# Side-chain replacements in a minibinder against an Oscillospiraceae phosphoesterase

The target was a phosphoesterase from Oscillospiraceae, possibly one domain of the full protein.

Target sequence: MRIVVFSDSHNEFFAIKRILDLNQGRADLFLHLGDGNREFEDIRDLYPGCAFLGVAGNCDRLCREKGEREFTEGGVRILMTHGHAYGVKNGLSSLVREAEKRGIGLVLYGHTHHAKITRQDGVVLFNPGTLRPSCDQTATYGIVDLVDGAINCKIVEA

Starting binder sequence: MSEREEEIERQLKEFRRDMAILKRFFAEKVASGKMTEEDAASRARQYAQILMDKYRNAILPLL

In silico complex, binder last:
């Protein structure tokens, strides 16, 4: 199973469109981790054959998405969160603790704008970064492959 | 045409294509009643500003 994940798009409509154009027909699921739900919602109309899930970030006004989602794919229990509710800018310990409590194997989070893969206490925590480029940050997204319970995460330049 | 000039032309062609995509997308949303003209114009301006900044930043160093 292949999941494409991106976050913190901040009006980067065409960055999302490029990711969909590159990965449609190869990916089973497209995830948005918050702070850009307007452009994510807009893009869905261009790709009716794709499957999408999103969560609300701290900057998403008038967003109808949930604050977090928990689901199972490829034998892996997954938590999606923007991460602001868990204080991820100050470290991942709250999120790791919650993941252990719930039996989560993979946590997908955003908010920090820093692409990162962390493996701690049997939990994989993956931040795909941001789609908004800056002098200090390359725009990135993530690919997650789930094979027989194995979790493979890759950071990809957008 | 130089390699630099070819790159500028490529960037401009892509910019015009992307702007046309935006215009068509929001025109269809308004025509179908899924979005008001006011909301469509506001979102279109936001996305267009990102495009203009992107392509200006890509082209300016090539001038």
């Amino acid at each position: 199973m292949r999941i494409v994940v991106f976050s913190d798009s901040h009006n980067e409509f065409f960055a999302i469109k490029r990711i969909l154009d590159l990965n449609q027909g190869r990916a089973d699921l497209f995830l948005h981790l918050g702070d850009g739900n307007r452009e994510f919602e807009d893009i869905r109309d261009l790709y009716p054959g794709c499957a999408f899930l999103g969560v609300a970030g701290n900057c998403d006004r008038l967003c109808r998405e949930k604050g977090e989602r928990e689901f199972t794919e490829g034998g892996v229990r997954i938590l999606m969160t923007h991460g602001h509710a868990y204080g991820v800018k100050n470290g991942l310990s709250s999120l790791v603790r919650e993941a252990e409590k719930r039996g989560i194997g993979l946590v997908l989070y955003g908010h920090t704008h820093h692409a990162k893969i962390t493996r701690q206490d049997g939990v994989v925590l993956f931040n795909p970064g941001t789609l908004r480029p800056s002098c200090d940050q390359t725009a990135t997204y993530g690919i997650v492959d789930l094979v027989d319970g194995a979790i493979n995460c890759k950071i990809v330049e957008a | 045409m130089s390699e630099r000039e070819e790159e500028i032309e490529r960037q401009l062609k892509e910019f015009r294509r992307d702007m046309a995509i935006l215009k068509r997308f929001f025109a269809e949303k308004v025509a179908s009643g899924k979005m008001t003209e006011e909301d469509a114009a506001s979102r279109a301006r936001q996305y267009a500003q990102i495009l203009m900044d992107k392509y200006r930043n890509a082209i300016l160093p090539l001038l």

All structures and binding changes described here were predicted by a computer model, and none was measured.

Trial 1. Tyr47Met replaced a tyrosine in the binder's second helix that lay against target Asn11, Phe13, Glu39 and Asp42, and hydrogen-bonded to Asp42 and the Glu39 backbone. Predicted binding was greatly reduced, and the starting sequence remained the parent. The variant could not be placed reliably on the target, probably because methionine offered neither a broad ring nor a hydroxyl.

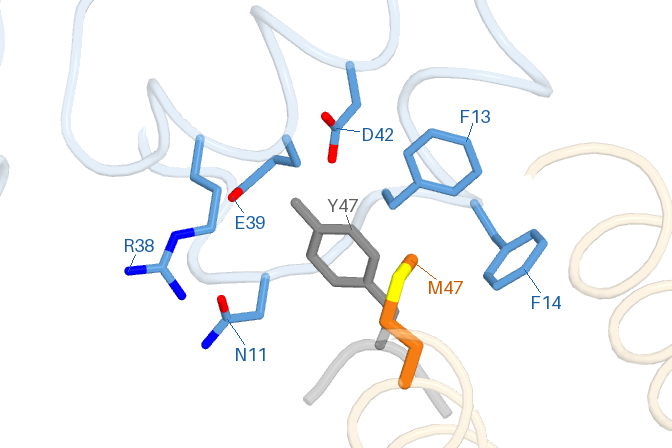
Tyr47Met with target Asn11, Phe13, Glu39 and Asp42; close-ups show the old side chain in gray, the new one in orange and target residues in blue. These views use one predicted model apiece and draw its polar contacts as dashes; the text counts only contacts that most of the models share.

Trial 2. Ile50Val shortened a second-helix side chain that rested on target Asn11. The modelled interface improved, and this variant became the parent sequence. Valine retained Asn11 and also met target Glu12, suggesting that a compact, branched side chain fitted this loop more closely.

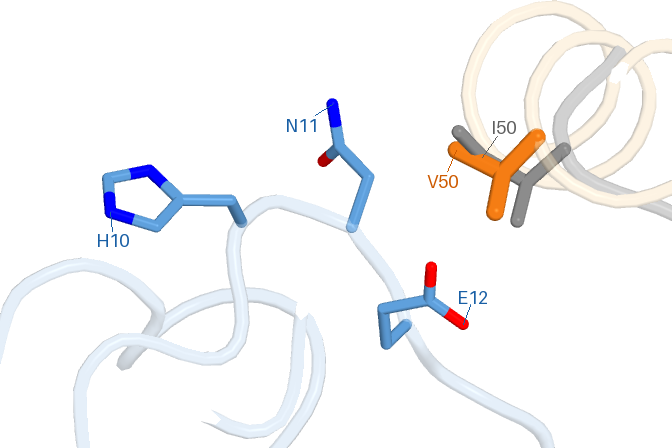
Ile50Val beside target His10, Asn11 and Glu12.

Trial 3. Lys29Glu and Leu51Val were made together. Lys29, in the binder's first helix, had formed a salt bridge with target Asp45, while Leu51, in the second, had touched target Phe14. Predicted binding was stronger, and both replacements were carried forward. Val51 still reached Phe14, but Glu29 set one negative charge beside another. The contacts did not explain the gain, and this trial alone could not assign it to either replacement.

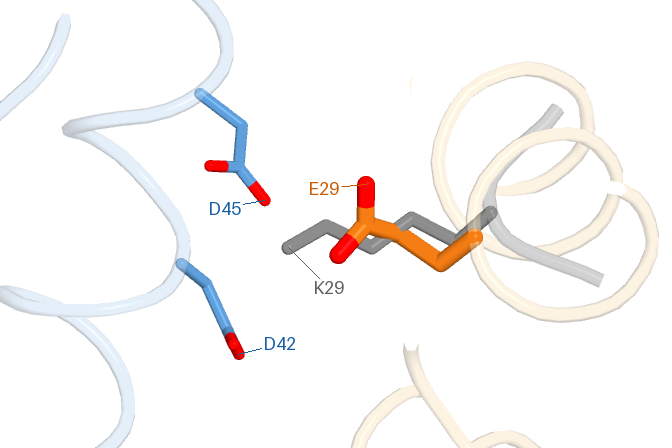
Lys29Glu with target Asp42 and Asp45.

Trial 4. Phe25Leu removed a first-helix ring that contacted target Phe13, Asp42 and Leu46. It was predicted to impair binding severely and was not kept. Leucine held on to Phe13 and Leu46, while binder Phe26 took up contact with Asp42. In this parent sequence, the smaller side chain may have covered the patch less fully.

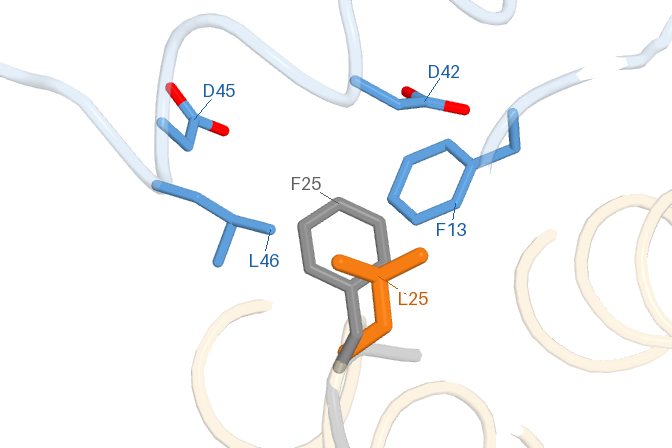
Phe25Leu among target Phe13, Asp42, Asp45 and Leu46.

Trial 5. This variant combined Glu29Arg, Arg43Lys, Val50Asn and Val51Met. Glu29 had been near target Asp45, and second-helix Arg43 had paired with target Asp42 close to the like-charged Arg38. The valines had touched the Asn11–Glu12 loop and Phe14, respectively. The modelled interface deteriorated sharply, and the parent sequence stood. Yet Arg29 bridged to Asp45, Lys43 kept the Asp42 bridge, Asn50 hydrogen-bonded to the target backbone at His10 and Asn11, and Met51 reached Phe14. These contacts left the loss unexplained: added polar bonds did not guarantee a better prediction.

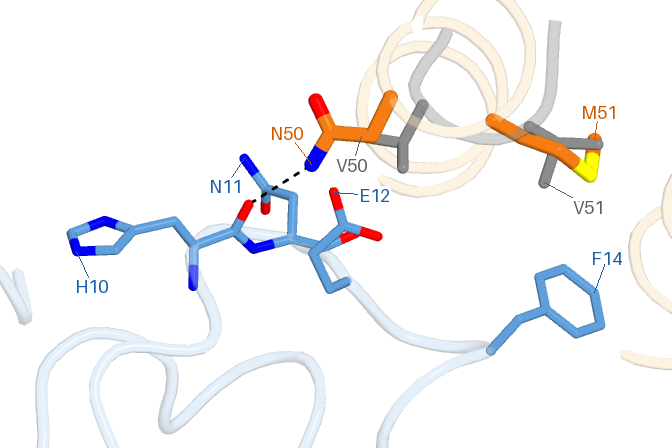
Val50Asn and Val51Met with target His10, Asn11, Glu12 and Phe14.

Trial 6. Lys34Ser altered a residue in the binder's loop that grazed target Asp45, and Arg43Leu replaced the salt-bridge partner of target Asp42. Predicted binding was much weaker, so neither was retained. No dependable complex emerged. Removing two positive charges opposite an acidic surface was a plausible cause, though their effects could not be separated.

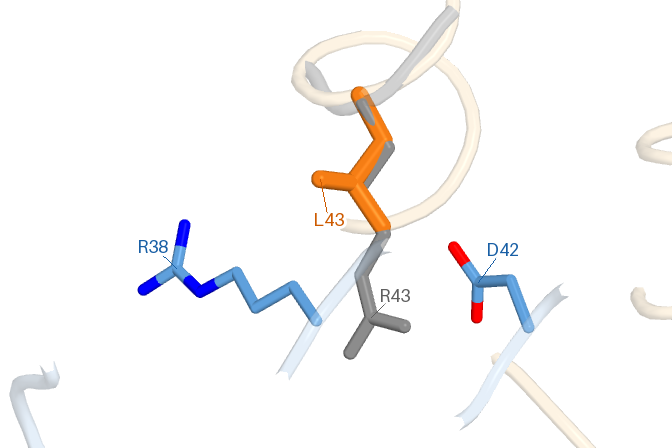
Arg43Leu, overlaid on the parent pose, with target Arg38 and Asp42.

Trial 7. Leu22Lys was paired with Gln46Met. First-helix Leu22 had nestled against target Phe13 and Phe14, while second-helix Gln46 had only brushed target Asn11 and Arg38. The pair was predicted to impair binding greatly and was discarded. The binder adopted another orientation, with Lys22 bridging to target Asp42 and touching target Leu46, and Met46 making no lasting contact. A charged side chain probably suited the two aromatic rings poorly.

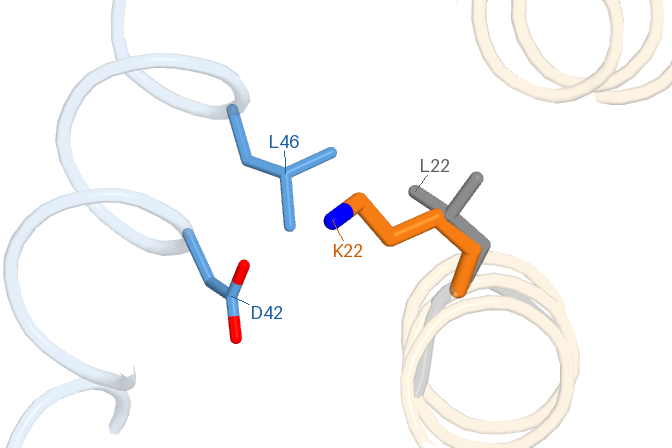
Leu22Lys with target Asp42 and Leu46, the parent binder overlaid on the variant's pose.

Trial 8. Phe25Ile and Gln46Arg changed the ring lying on target Phe13, Asp42 and Leu46 and the glutamine at the fringe of Asn11 and Arg38. Predicted binding fell steeply, and the parent sequence was retained. The binder's position became uncertain. Isoleucine may have filled the ring's space poorly, or the new arginine may have been repelled by Arg38.

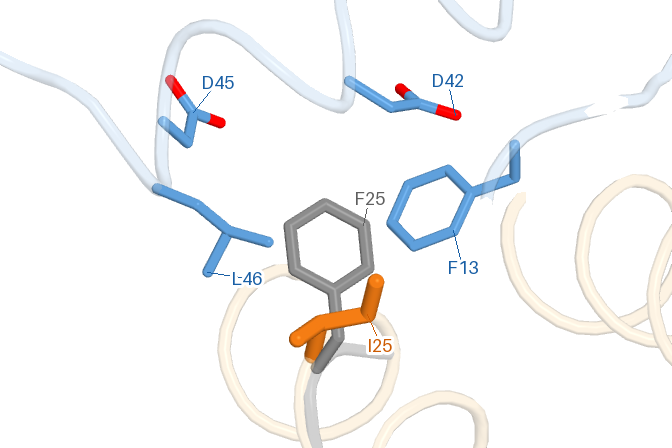
Phe25Ile, overlaid on the parent pose, with target Phe13, Asp42, Asp45 and Leu46.

Trial 9. Glu29Lys restored the original residue where glutamate had faced target Asp45. Predicted binding was essentially unchanged, and the parent sequence kept Glu29. Lysine regained the Asp45 salt bridge, touched target Asp42 and hydrogen-bonded to its backbone, all without evident benefit. Since the charge here seemed to matter little, the gain in trial 3 probably came from Leu51Val.

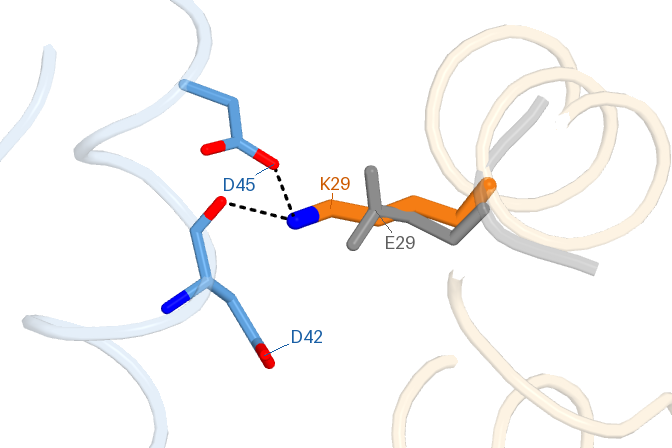
Glu29Lys with target Asp42 and Asp45.

Trial 10. Asp18Tyr replaced a first-helix residue resting on target Phe14, and Lys34Ala removed the loop lysine's faint contact with target Asp45. The modelled interface deteriorated markedly, and both were dropped. Tyr18 still touched Phe14 and Ala34 made no steady contact. Elsewhere, binder Phe25 lost target Phe13 and Val50 lost Glu12, so the bulky tyrosine may have shifted the binder, although Lys34Ala could also have contributed.

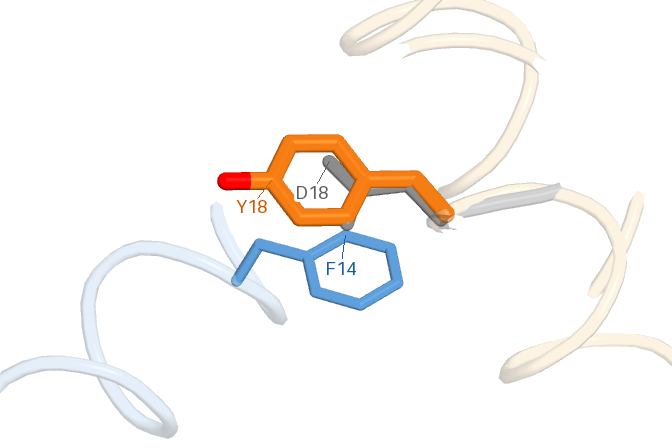
Asp18Tyr beside target Phe14.

Trial 11. Asp18Gly, Glu29Leu, Arg43Lys and Val50Ala changed residues facing target Phe14, Asp45, Asp42 and the Asn11–Glu12 loop, respectively. Predicted binding was far weaker, and none was carried forward. The binder lay differently, with none of the new residues in sustained contact with the target. Trimming two contact side chains may have loosened the fit, and glycine also tends to destabilize helices.

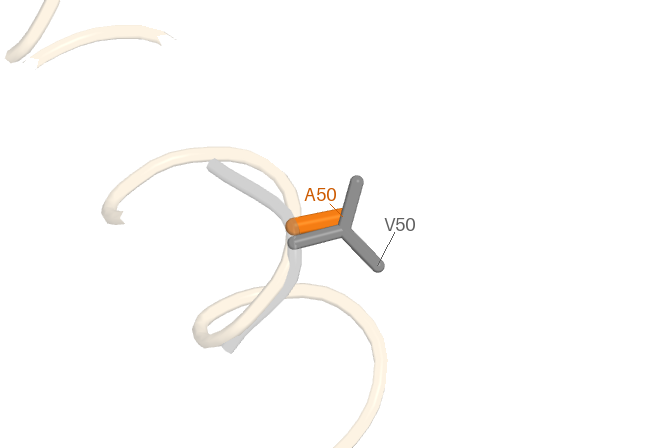
Val50Ala, with the parent binder overlaid on the variant's pose and no target residue near enough to draw.

Trial 12. Met35Ile, Arg43Phe, Val50Thr and Lys54Thr were introduced together. Loop residue Met35 had skimmed target Asp42, Arg43 had bridged to it, Val50 had touched Asn11 and Glu12, and second-helix Lys54 had sat near the like-charged target Arg18. The combination was predicted to impair binding severely and was set aside. No trustworthy arrangement was found. Losing the Arg43 charge was one possible cause among several.

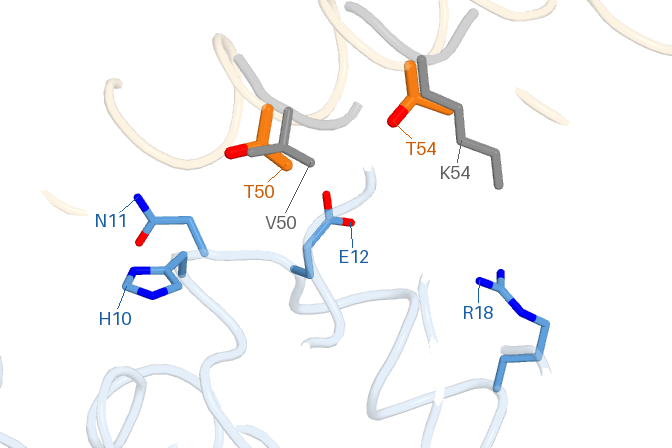
Val50Thr and Lys54Thr, overlaid on the parent pose, with target His10, Asn11, Glu12 and Arg18.

Trial 13. Ala20Leu enlarged a first-helix residue that had no persistent contact with the target. Predicted binding stayed about level, and the parent sequence kept alanine. Leucine did not engage the target either, so the added hydrophobic bulk apparently had nothing to work on.

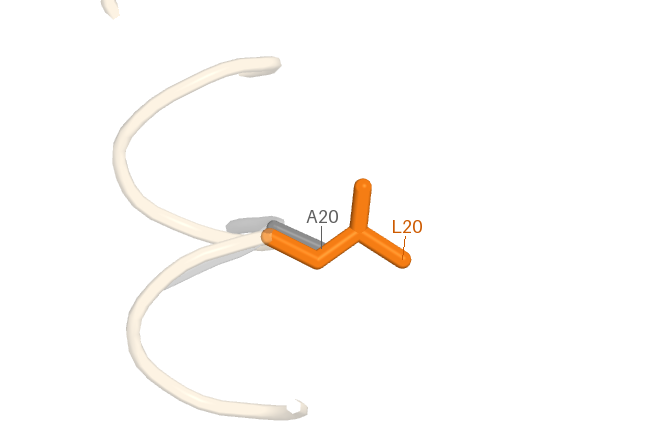
Ala20Leu, with no target residue near enough to draw.

Trial 14. Ile21Met changed a first-helix contact with target Phe14, while Tyr47Arg replaced the ring spanning target Asn11, Phe13, Glu39 and Asp42. Predicted binding was greatly reduced, and the variant was abandoned. Its placement was unreliable. Given trial 1, loss of the tyrosine was the likelier cause.

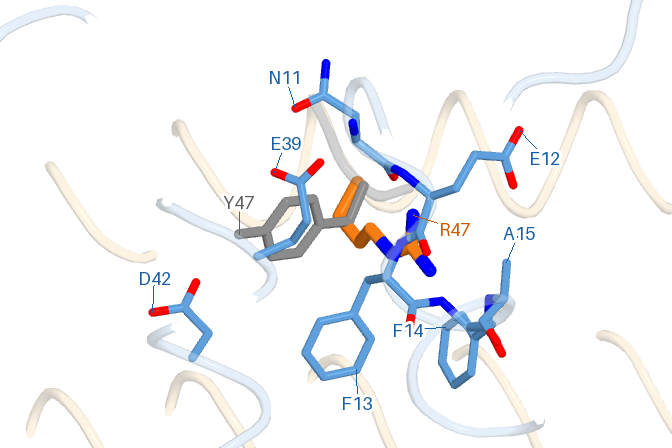
Tyr47Arg, overlaid on the parent pose, with target residues including Asn11, Phe13, Glu39 and Asp42.

Trial 15. This variant carried Asp18Leu, Leu22Phe, Glu29Lys and Lys34Leu. Asp18 had touched target Phe14, Leu22 had touched Phe13 and Phe14, and Glu29 and Lys34 had been near Asp45. The modelled interface deteriorated substantially, leaving the parent sequence in place. Leu18, Phe22 and Leu34 kept their predecessors' partners, and Lys29 bonded as in trial 9. The contacts gave no clear explanation, though extra bulk around the target's rings may have fitted badly.

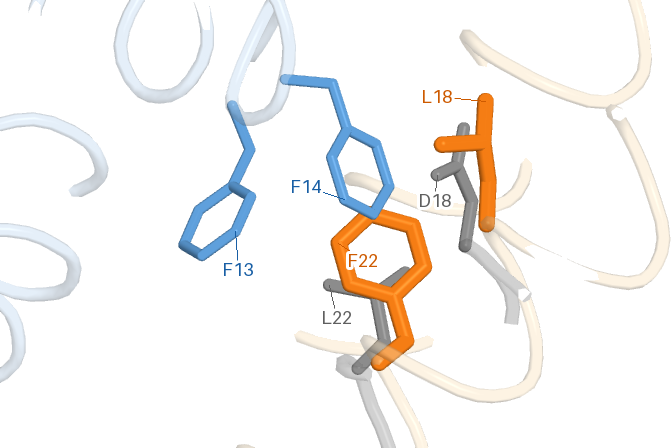
Leu22Phe and Asp18Leu with target Phe13 and Phe14.

Trial 16. Lys34Gly removed the side chain that brushed target Asp45, and Tyr47Phe removed the hydroxyl from the residue hydrogen-bonded to target Glu39 and Asp42. Predicted binding was much weaker, and neither was adopted. The complex could not be modelled with confidence. This suggested that the ring alone was insufficient at position 47, although the loop glycine might have shared the blame.

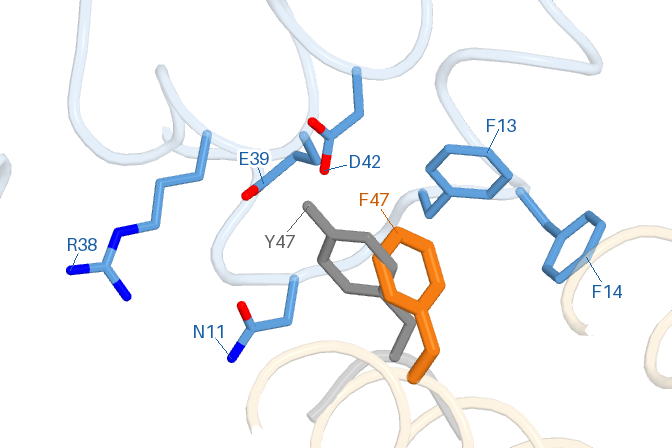
Tyr47Phe, overlaid on the parent pose, with target residues including Phe13, Glu39 and Asp42.

Trial 17. Glu29Phe and Lys34Glu changed two residues near target Asp45, while Arg43Phe and Tyr47Phe changed two that bonded to target Asp42. Together they were predicted to impair binding heavily, and the parent sequence stood. No convincing binding position was obtained. Stripping polar partners from Asp42 while adding a negative charge near Asp45 probably left this acidic surface poorly matched.

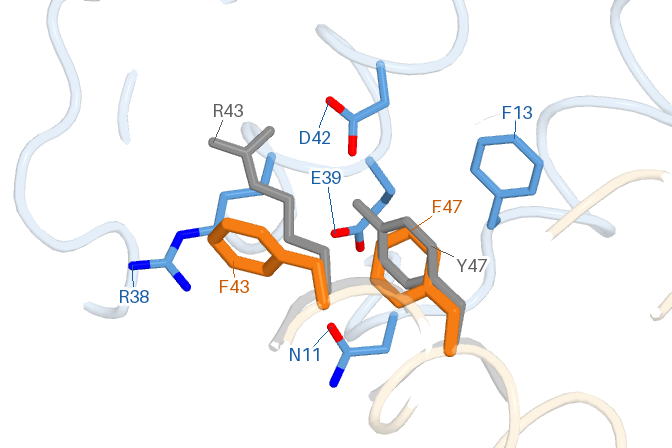
Tyr47Phe and Arg43Phe, overlaid on the parent pose, with target Asn11, Phe13, Arg38, Glu39 and Asp42.

Trial 18. Phe25Leu, Glu29Lys, Val51Ala and Lys54Glu were combined. Phe25 had covered target Phe13, Asp42 and Leu46, and Val51 had touched Phe14. Glu29 and Lys54 had each faced a like charge, target Asp45 and Arg18 respectively. Predicted binding was improved, and all four entered the parent sequence. Glu54 formed a salt bridge with Arg18, despite lying near target Glu12, and Lys29 bridged to Asp45. Ala51 kept Phe14, although binder Ile21 lost it. As in trial 4, Leu25 held Phe13 and Leu46 while binder Phe26 met Asp42. Alone, Phe25Leu had been very harmful and Glu29Lys neutral, so the new Arg18 pairing or the smaller residue 51 may have driven the gain and helped accommodate leucine. Neither was tested separately.

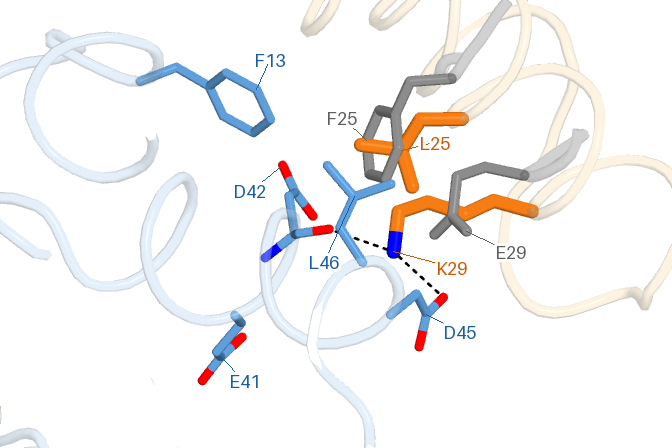
Phe25Leu and Glu29Lys with target Phe13, Glu41, Asp42, Asp45 and Leu46.

Trial 19. Gln46Thr replaced the glutamine skirting target Asn11 and Arg38, and Tyr47Arg replaced the tyrosine bonded to target Glu39 and Asp42. The modelled interface deteriorated sharply, and both were rejected. Thr46 touched Asn11, while Arg47 hydrogen-bonded to Asn11, lay against Phe13 and Glu39 and formed a salt bridge with Asp42. The hydrogen bond to the Glu39 backbone was gone, however, and a flexible charged chain probably could not substitute for the rigid ring and its hydroxyl.

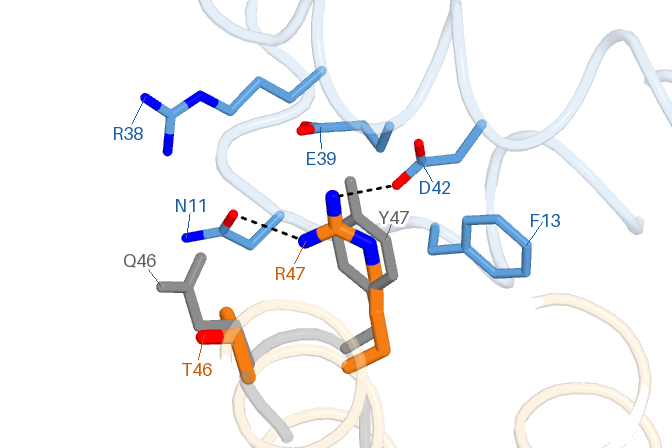
Tyr47Arg and Gln46Thr with target Asn11, Phe13, Arg38, Glu39 and Asp42.

The best design came from trial 18. It differed from the start by Phe25Leu, Ile50Val, Leu51Ala and Lys54Glu, with position 29 back to lysine. Its interface was modelled with confidence, and its predicted binding was far stronger than that of the starting binder.

Final binder sequence: MSEREEEIERQLKEFRRDMAILKRLFAEKVASGKMTEEDAASRARQYAQVAMDEYRNAILPLL

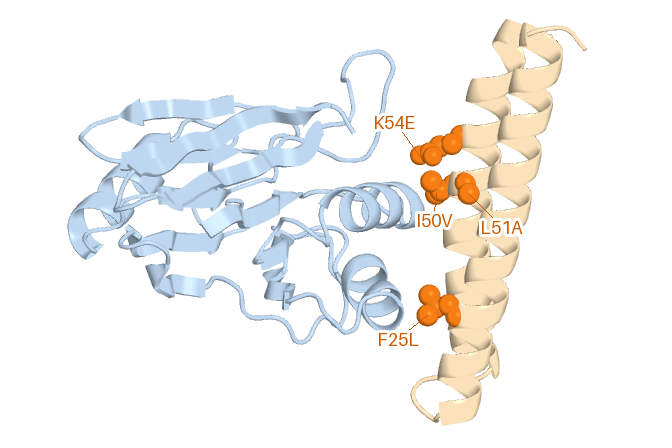
The final complex, with the target in pale blue, the binder in pale orange and side chains that differ from the start as orange spheres.

Against this target, the predictions favored tyrosine at binder position 47, with its ring on target Phe13 and hydrogen bonds to Asp42 and the Glu39 backbone. Every variant lacking it fared much worse. Around target Phe13, Phe14 and Leu46, they favored moderately sized nonpolar side chains: leucine at binder position 22, valine or alanine at 51, and phenylalanine at 25, where leucine succeeded only alongside other replacements. Valine at 50 suited the target's Asn11–Glu12 loop.

The favored charges complemented the target, with binder Arg43 opposite Asp42, Lys34 and Lys29 forming salt bridges with Asp45 in the final model, and Glu54 opposite Arg18. Position 29 tolerated either charge, and the evidence for the other three came only from combined replacements. The predictions argued against replacing Tyr47 and, less directly, against giving up Arg43 or Lys34, putting a charge at 22, or adding bulk at 18, 22 or 51 beside target Phe14.